Scientist: The starting design is an antibody Fv against ThiS, a thiamine biosynthesis protein from Bacillales.

The target is: MNLIINGKTVTFGDEIETVEHLLQAQNLHERVVIVELNKNILQKEEHSDACLKDGDILEVVSFVGGG

The Fv is: VH: QVQLVQSGAEVKKPGSSVKVSCKASGGSFNKHLVSWVRQAPGQGLEWMGWIVPKFSLANYAQKFQGRVIITADESSNTAYMELNSLKSEDTAVYYCAKMTYYDDDDDDDDDEEPSIIWGQGTMVTVSS VL: DIVLTQTPLSLPVSLGDQASISCRSSQSFLHSNGNFGLHWYLQKPGQSPKLLIYKVSIRASGVPDRFSGSGSGTDFTLKISRVEAEDLGVYFCSQLLDGPTKTFGAGTKLELK

Structure prediction before any mutation:
């Protein structure tokens, strides 16, 4: 699966199915994050149910300590 | 040291608009989120919205949706907040605040203190 | 939407007193580490807010050790062991959900009796 994350193409295996899986693979699951998937800003509760497909476009930012 | 410098105080009539600027000096907005927060006289802090300038990604508090526009100009390291259809209850000090974010998979430093910098505030008075 | 409720809204003290300020969240926002996203700010008269405590309990740089934060789940507390004149002002709790919004408590004014 190829995703466009923060303007760069990144390749993942089939184990990455949701935004939550992506965040875990990026070591972001314990961070305060802002995720936009295909122009939709996601709530935290949506991460586990937001399914990813090839060519999806994400903007992902994380914060140390929050804001 | 990075500072946020906001535009000067404004006096506005009801129904008009105001656009407050927030310029970063000594740094850039490249890895920053800029928030806008207001404080009416004698009241608490009220979040209005934020922008991630690098991605032109903005979000607004529901109360201000449709009246507020938050933008940024990366070439001048300046963020803007425009509030339309002003009412007397919009009289407040308007603050910008800047936070550093991470947008790659570099290892995070659990001991790193968040970088949060506030502007000096801009008084906006709405009166007839 | 998350609501942060601070108590008390006004806290009159004498210098040298211990002070305690409560912040309660309308919903739990615990992460696996239990402390993520709840911060305390101090706004002194005529100044912008300044970060005091982040991640519930960690003092920001330059903050004296008389300040301490604690709590988890929905209940958080800021304590000042011995109030000094420079501690006077308004204290805000704040959080960022994993998601798009920020919120602030209404503030607690720490003032002399």
């Amino acid at each position: 699966m190829n995703l466009i994350i923060n303007g760069k193409t990144v390749t993942f295996g089939d184990e990455i199915e949701t935004v939550e899986h992506l965040l875990q693979a990026q070591n972001l699951h314990e961070r305060v994050v802002i995720v936009e998937l295909n122009k939709n800003i996601l709530q935290k509760e949506e991460h586990s149910d937001a399914c990813l497909k090839d060519g999806d476009i994400l903007e992902v930012v994380s914060f140390v300590g929050g804001g | 040291q990075v500072q946020l410098v906001q535009s000067g105080a404004e006096v506005k009539k009801p129904g008009s608009s105001v656009k407050v600027s927030c310029k970063a000096s000594g740094g850039s907005f490249n890895k920053h989120l800029v928030s806008w927060v207001r404080q009416a006289p004698g009241q608490g802090l009220e979040w209005m919205g934020w922008i991630v300038p690098k991605f032109s990604l903005a979000n607004y508090a529901q109360k201000f949706q449709g009246r507020v526009i938050i933008t940024a100009d990366e070439s001048s390291n300046t963020a803007y907040m425009e509030l339309n259809s002003l009412k007397s209850e919009d009289t407040a000090v308007y603050y910008c605040a800047k936070m550093t974010y991470y947008d790659d998979d570099d290892d995070d430093d659990d001991d790193e203190e968040p970088s949060i910098i506030w502007g000096q505030g801009t008084m906006v008075t709405v009166s007839s | 939407d998350i609501v942060l409720t601070q108590t008390p809204l006004s806290l009159p003290v004498s210098l040298g007193d211990q002070a305690s300020i409560s912040c309660r969240s309308s919903q739990s926002f615990l992460h696996s580490n239990g402390n993520f996203g709840l911060h305390w700010y101090l706004q002194k008269p005529g100044q912008s807010p300044k970060l005091l405590i982040y991640k519930v309990s960690i003092r920001a740089s330059g903050v004296p050790d008389r300040f301490s934060g604690s709590g988890s789940g929905t209940d958080f507390t800021l304590k000042i062991s011995r109030v000094e004149a420079e501690d006077l002002g308004v204290y805000f709790c704040s959080q960022l959900l994993d998601g798009p919004t920020k919120t602030f408590g209404a503030g607690t004014k720490l003032e002399l009796k």

How does it sit?

Colleague: All structures and outcomes here are predicted by computation, and none is measured. Numbering is sequential along each chain, and residues not marked heavy or light are the target's. Heavy CDR-H3 runs along V61 to V64, while both chains enclose the glycine tail, G65 to G67. CDR-H2 covers I34, I41 and E59, and the light loops reach E30 to V32 and K44.

Scientist: The first step is heavy N to G at position 59, in CDR-H2. What happens?

Colleague: It comes out behind in the prediction. The asparagine rests against I41, and glycine has no side chain to do that. The start remains the template.

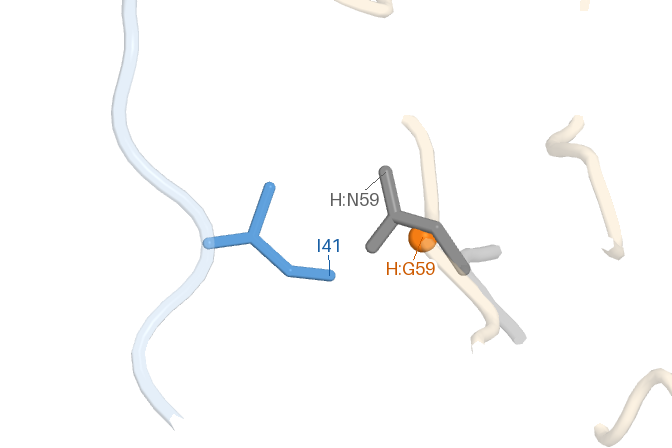
Heavy N59G near I41, with the old side chain gray, the new one orange and target residues blue. Throughout, dashed lines are the polar contacts of just the one model drawn; some don't hold up in repeat predictions, and the text doesn't count them.

Scientist: And heavy L to Y at position 57, in the same loop?

Colleague: That is less likely to bind, by the model. Leucine touches E36 and I41, but tyrosine keeps only I41, and heavy N59 loses its contact there. The ring may be too bulky.

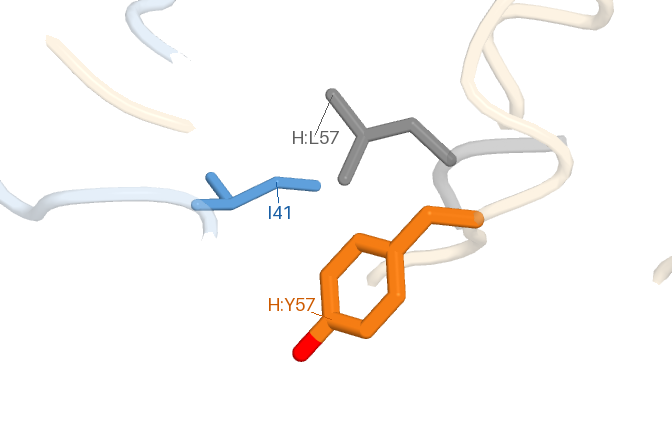
Heavy L57Y near I41, with the old binder laid onto the new pose.

Scientist: What about heavy F to Y at position 55, with light Y to G at framework position 54?

Colleague: The pair is computed to be unfavorable. Heavy F55 lies against N6, E59 and V61, and light Y54 grazes G65. The variant cannot be placed with confidence, so the cause is unclear.

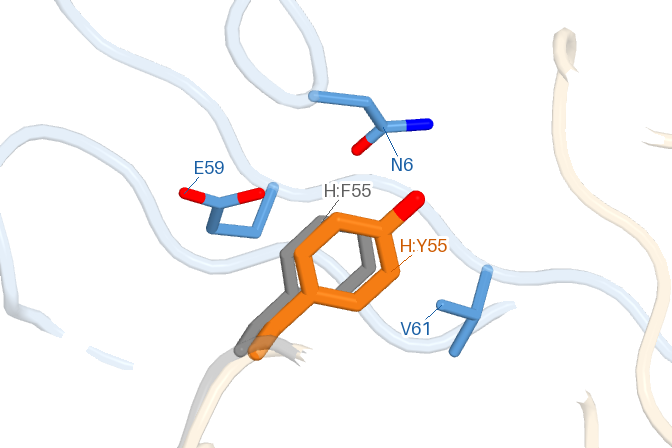
Heavy F55Y with the target's N6, E59 and V61.

Scientist: Next is heavy M to R at position 99, in CDR-H3.

Colleague: This comes out ahead in the prediction and becomes the template. Methionine touches F63, G66 and G67. Arginine keeps F63 and G67 and adds a hydrogen bond to the G67 backbone. G67 ends the chain, so a positive charge plausibly suits its carboxylate.

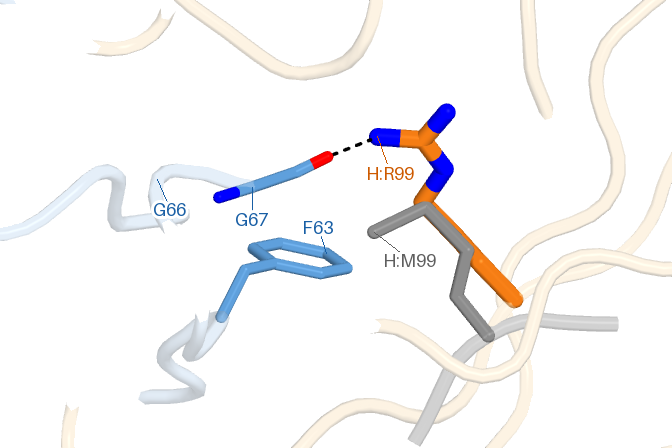
Heavy M99R with the target's F63, G66 and G67.

Scientist: How about heavy D to Y at position 108, plus light G to L at position 99, in CDR-L3?

Colleague: Together they are computed to be favorable, and both enter the template. Tyrosine gives up the aspartate's salt bridge to R31, but lies against R31 and V64 and hydrogen-bonds to S62. Leucine reaches I34, where glycine only brushes V32. Added nonpolar contact may explain the gain, though neither change is isolated.

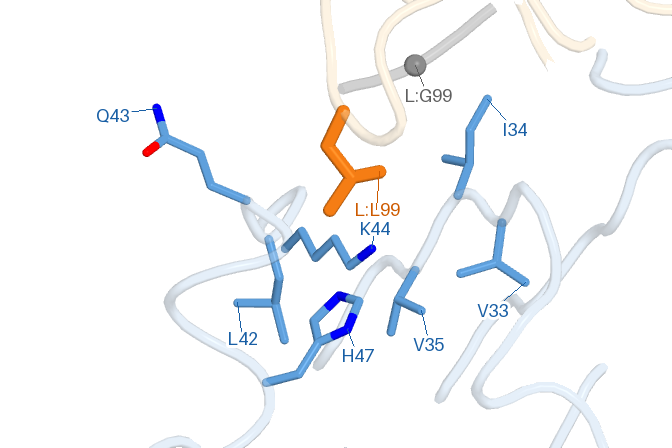
Light G99L near I34 and K44, with the old binder laid onto the new pose.

Scientist: Then heavy Y to K at position 101, with light L to Y at position 99?

Colleague: It is far less likely to bind, by the model, and no reliable pose emerges. Heavy Y101 covers V61 and F63, and light L99 meets I34. Either charge on a nonpolar patch or crowding by the new ring could be responsible.

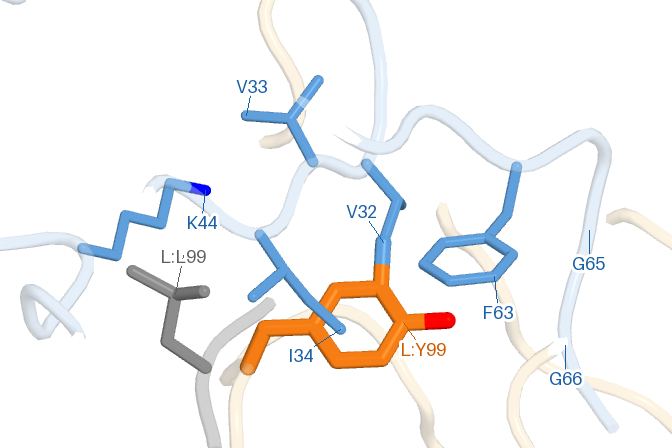
Light L99Y with target residues including V32, I34 and F63.

Scientist: What does heavy Y to G at position 102 do alone?

Colleague: It comes out far behind in the prediction. Backbone pairing with S62 survives, but the packing on V64 goes. Glycine may also loosen CDR-H3, since heavy D103 and heavy E112 lose hydrogen bonds to the target.

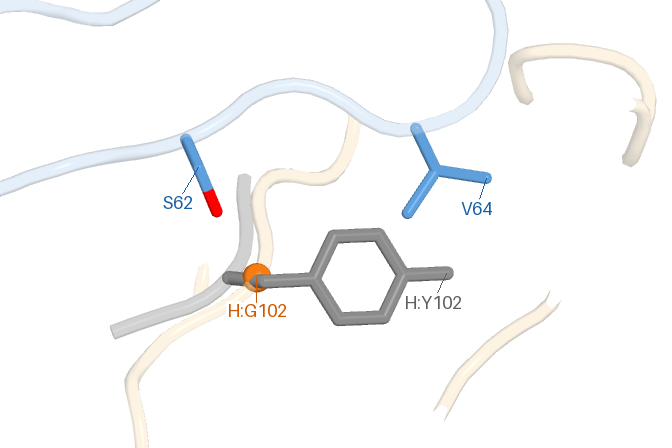
Heavy Y102G with the target's S62 and V64.

Scientist: And two CDR-H3 changes, heavy T to Y at position 100 and heavy D to I at position 110?

Colleague: They are computed to be neutral, so the template stands. Heavy 100 hardly reaches F63 either way. Isoleucine at heavy 110 keeps the R31 packing and the backbone bond to G65, and the lost R31 salt bridge seems dispensable.

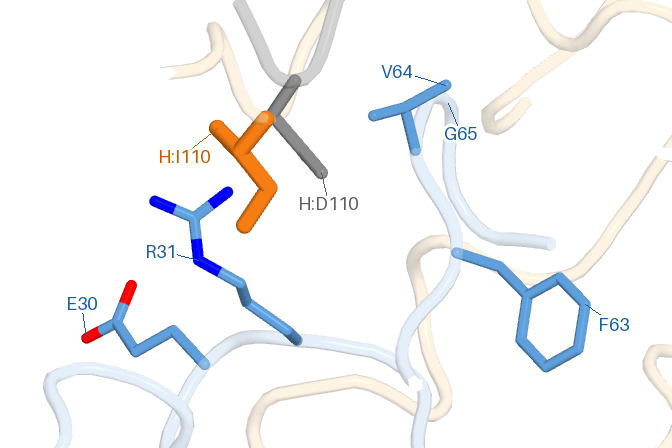
Heavy D110I with target residues including R31 and G65.

Scientist: Now take heavy F to K at position 55, with light P to L at position 100.

Colleague: That is more likely to bind, by the model, and becomes the template. Lysine retains the phenylalanine's contacts with E59 and V61, adding a salt bridge to E59 and a hydrogen bond to N6. Leucine trades the proline's I41 and Q43 for the nonpolar cluster of V32, I34 and F63. Both look well matched, but their shares cannot be separated.

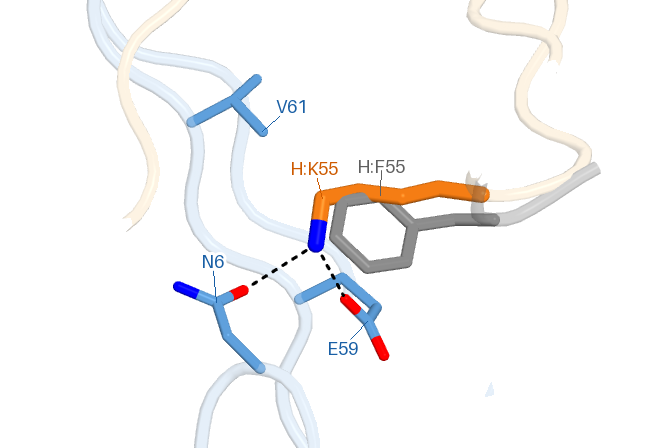
Heavy F55K with the target's N6, E59 and V61.

Scientist: What follows from heavy R to K at position 99 and light L to I at position 100?

Colleague: The pair comes out level in the prediction and is not kept. Lysine still meets F63 and G67 without the hydrogen bond, hinting that charge matters more than that bond. Isoleucine holds I34 but swaps V32 and F63 for I41 and Q43.

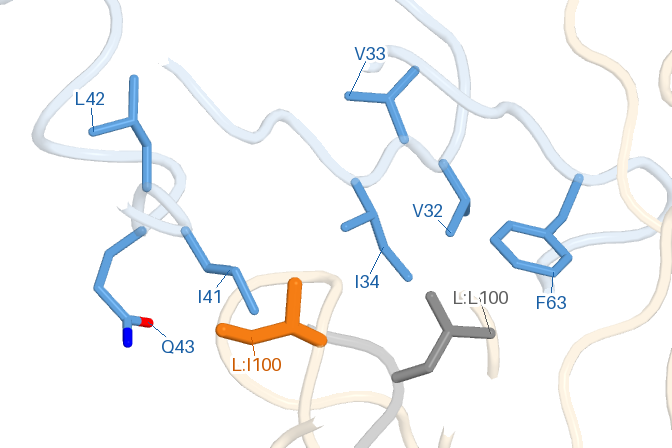
Light L100I with target residues including I34, I41 and F63.

Scientist: Suppose heavy Y to I at position 101, and light K to R at position 102, in CDR-L3?

Colleague: That step is computed to be unfavorable. Arginine bonds to the G67 backbone, which lysine only skims, but isoleucine keeps V61 and loses F63. It may be too small to span both.

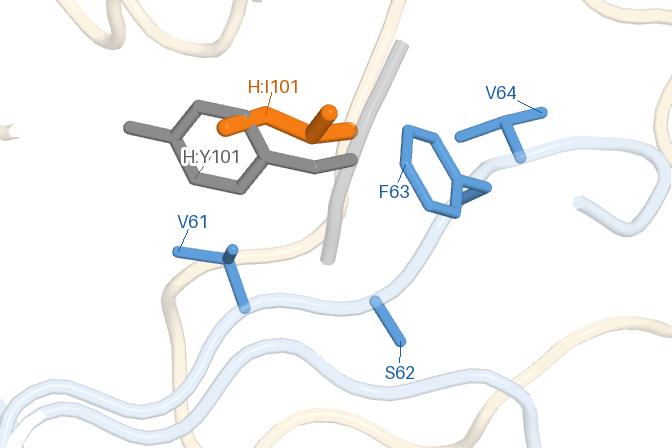
Heavy Y101I beside the target's V61 to V64.

Scientist: And heavy L to K at position 33, in CDR-H1, with heavy P to D at position 114, in CDR-H3?

Colleague: They come out far behind in the prediction, with no dependable pose. Leucine sits against F63 and proline against G65. Burying charge in their place is probably costly.

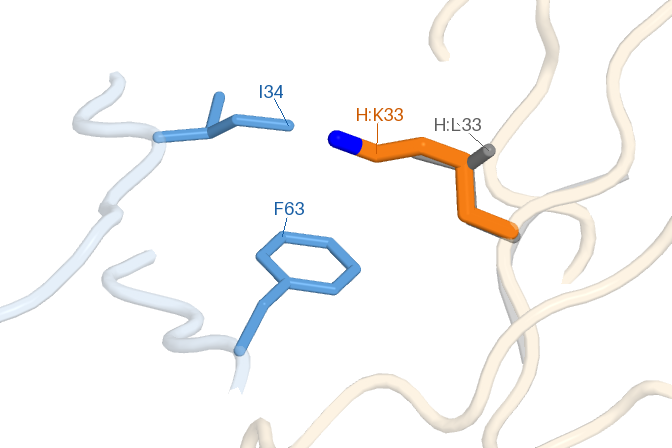
Heavy L33K near I34 and F63, with the variant laid onto the earlier design's pose.

Scientist: How do heavy R to I at position 99 and heavy Y to F at position 108 fare?

Colleague: The variant is less likely to bind, by the model. Isoleucine touches F63 but loses G67. Phenylalanine still lies on R31 and V64, without the hydrogen bonds to S62 and R31. Either loss could count.

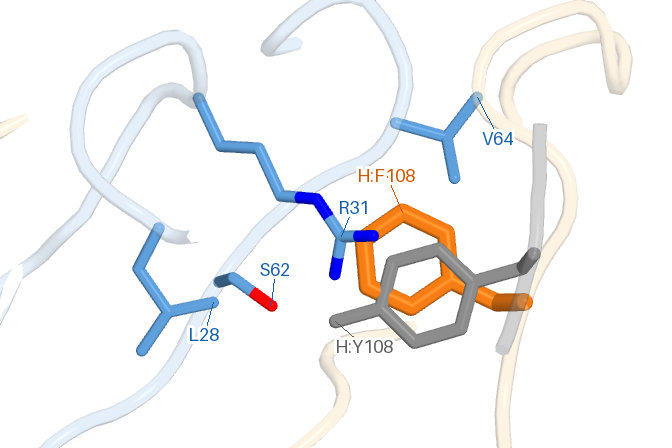
Heavy Y108F with the target's L28, R31, S62 and V64.

Scientist: What about heavy L to I at both position 33 and position 57?

Colleague: This is computed to be unfavorable. Heavy 33 keeps F63, and heavy 57 keeps E36 and I41 while adding E59. Light L100 slips off V32 and heavy Y108 loses its bond to R31, but the contacts offer no clear explanation.

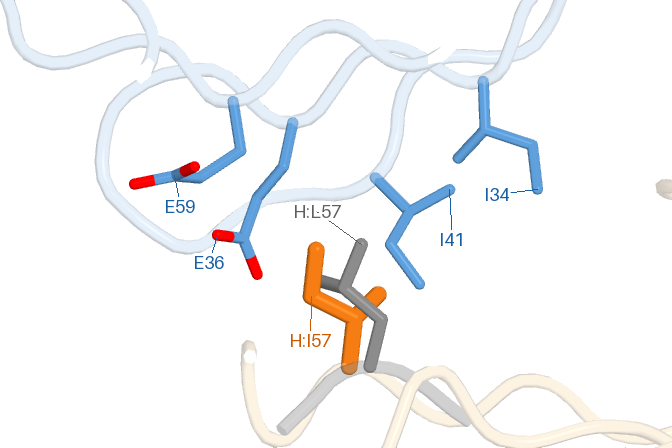
Heavy L57I with the target's I34, E36, I41 and E59.

Scientist: Next, heavy Y to K at position 102, with heavy P to D at position 114?

Colleague: It comes out behind in the prediction. Lysine pairs with the S62 backbone but loses V64. Aspartate stays against G65 and bonds to the G66 and G67 backbones, while heavy D110 and heavy E112 release G65. Since this pose holds, lysine at heavy 33 is the likelier cause of the earlier lost pose.

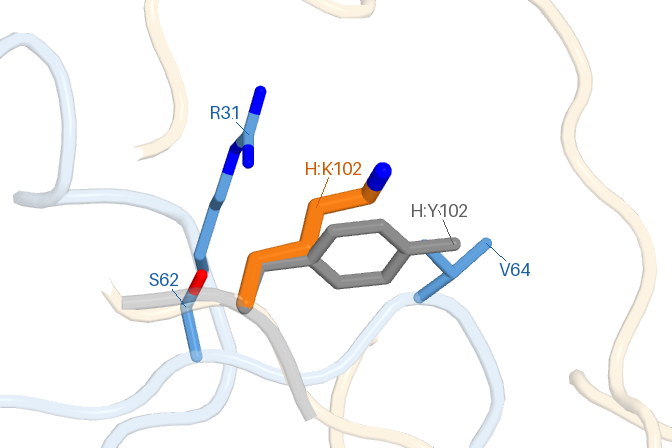
Heavy Y102K with the target's R31, S62 and V64.

Scientist: And heavy Y to F at position 102, with light L to I at position 100?

Colleague: It is about as likely to bind, by the model, so the template stays. Phenylalanine preserves the V64 packing and S62 backbone pairing. Isoleucine keeps I34 and F63 but loses V32.

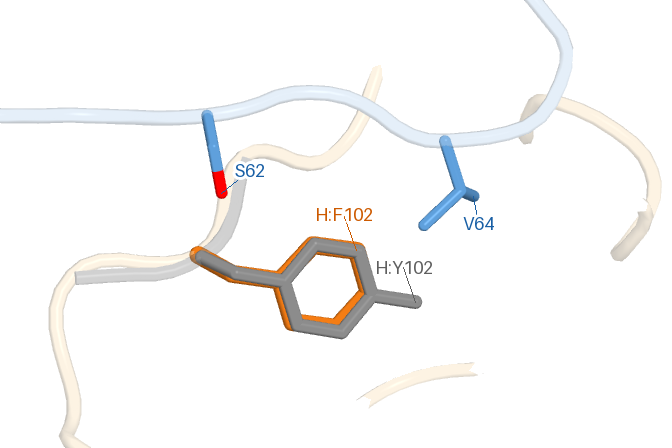
Heavy Y102F with the target's S62 and V64.

Scientist: What of heavy Y to R at position 101, with light Y to F at position 54?

Colleague: The pair is computed to be strongly unfavorable. Arginine keeps V61 but loses F63, and phenylalanine draws back from G65. Nearby heavy residues lose hydrogen bonds too. Every replacement of heavy Y101 falls behind, suggesting its ring matters, though each comes with another change.

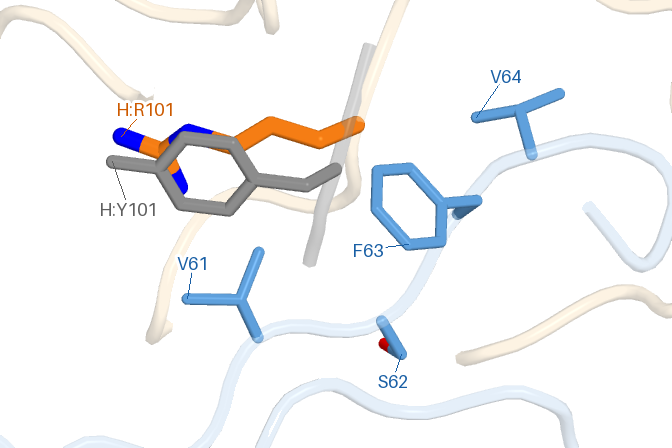
Heavy Y101R beside the target's V61 to V64.

Scientist: And heavy Y to F at position 102 by itself?

Colleague: It comes out even in the prediction and is not adopted. The S62 backbone bonds and V64 packing all persist. Set against glycine and lysine here, this suggests the ring matters and its hydroxyl does not.

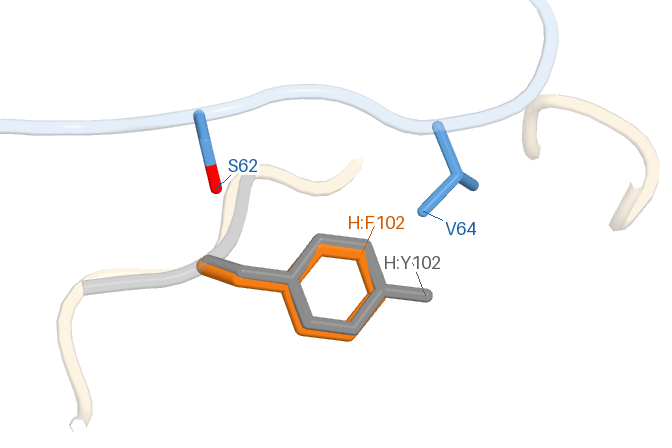
Heavy Y102F alone, with the target's S62 and V64.

Scientist: Which design is best overall?

Colleague: The template carrying heavy K55, R99 and Y108 with light L99 and L100. It is far more likely to bind than the start, by the model, and its predicted interface is confident.

Its sequence is: VH: QVQLVQSGAEVKKPGSSVKVSCKASGGSFNKHLVSWVRQAPGQGLEWMGWIVPKKSLANYAQKFQGRVIITADESSNTAYMELNSLKSEDTAVYYCAKRTYYDDDDDYDDDEEPSIIWGQGTMVTVSS VL: DIVLTQTPLSLPVSLGDQASISCRSSQSFLHSNGNFGLHWYLQKPGQSPKLLIYKVSIRASGVPDRFSGSGSGTDFTLKISRVEAEDLGVYFCSQLLDLLTKTFGAGTKLELK

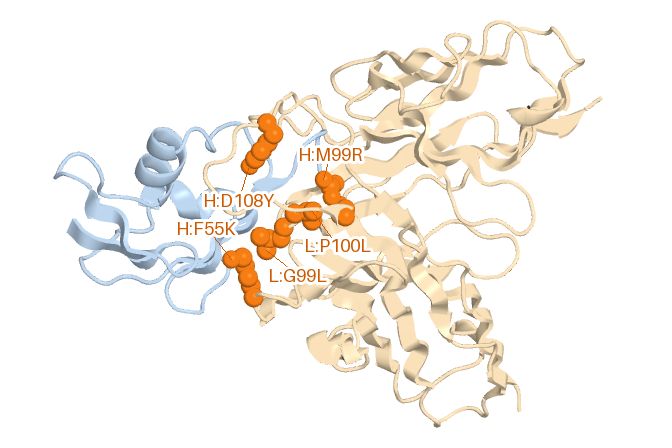
The whole final complex, with the target pale blue, the binder pale orange and side chains that differ from the start as orange spheres.

Scientist: So what does this target want from a binder?

Colleague: The predictions favor aromatic rings at heavy 101 and 102, covering V61, F63 and V64, and a long positive side chain at heavy 99, by G67. With less certainty, because the changes come in pairs, they favor lysine at heavy 55 beside E59, tyrosine at heavy 108 reaching S62, and aliphatic residues at light 99 and 100, around I41 and I34. Leucine suits heavy 33 and 57, while salt bridges to R31 appear optional. The things to avoid are charge at heavy 33 or 101, tyrosine at heavy 57, and glycine at heavy 59 or 102.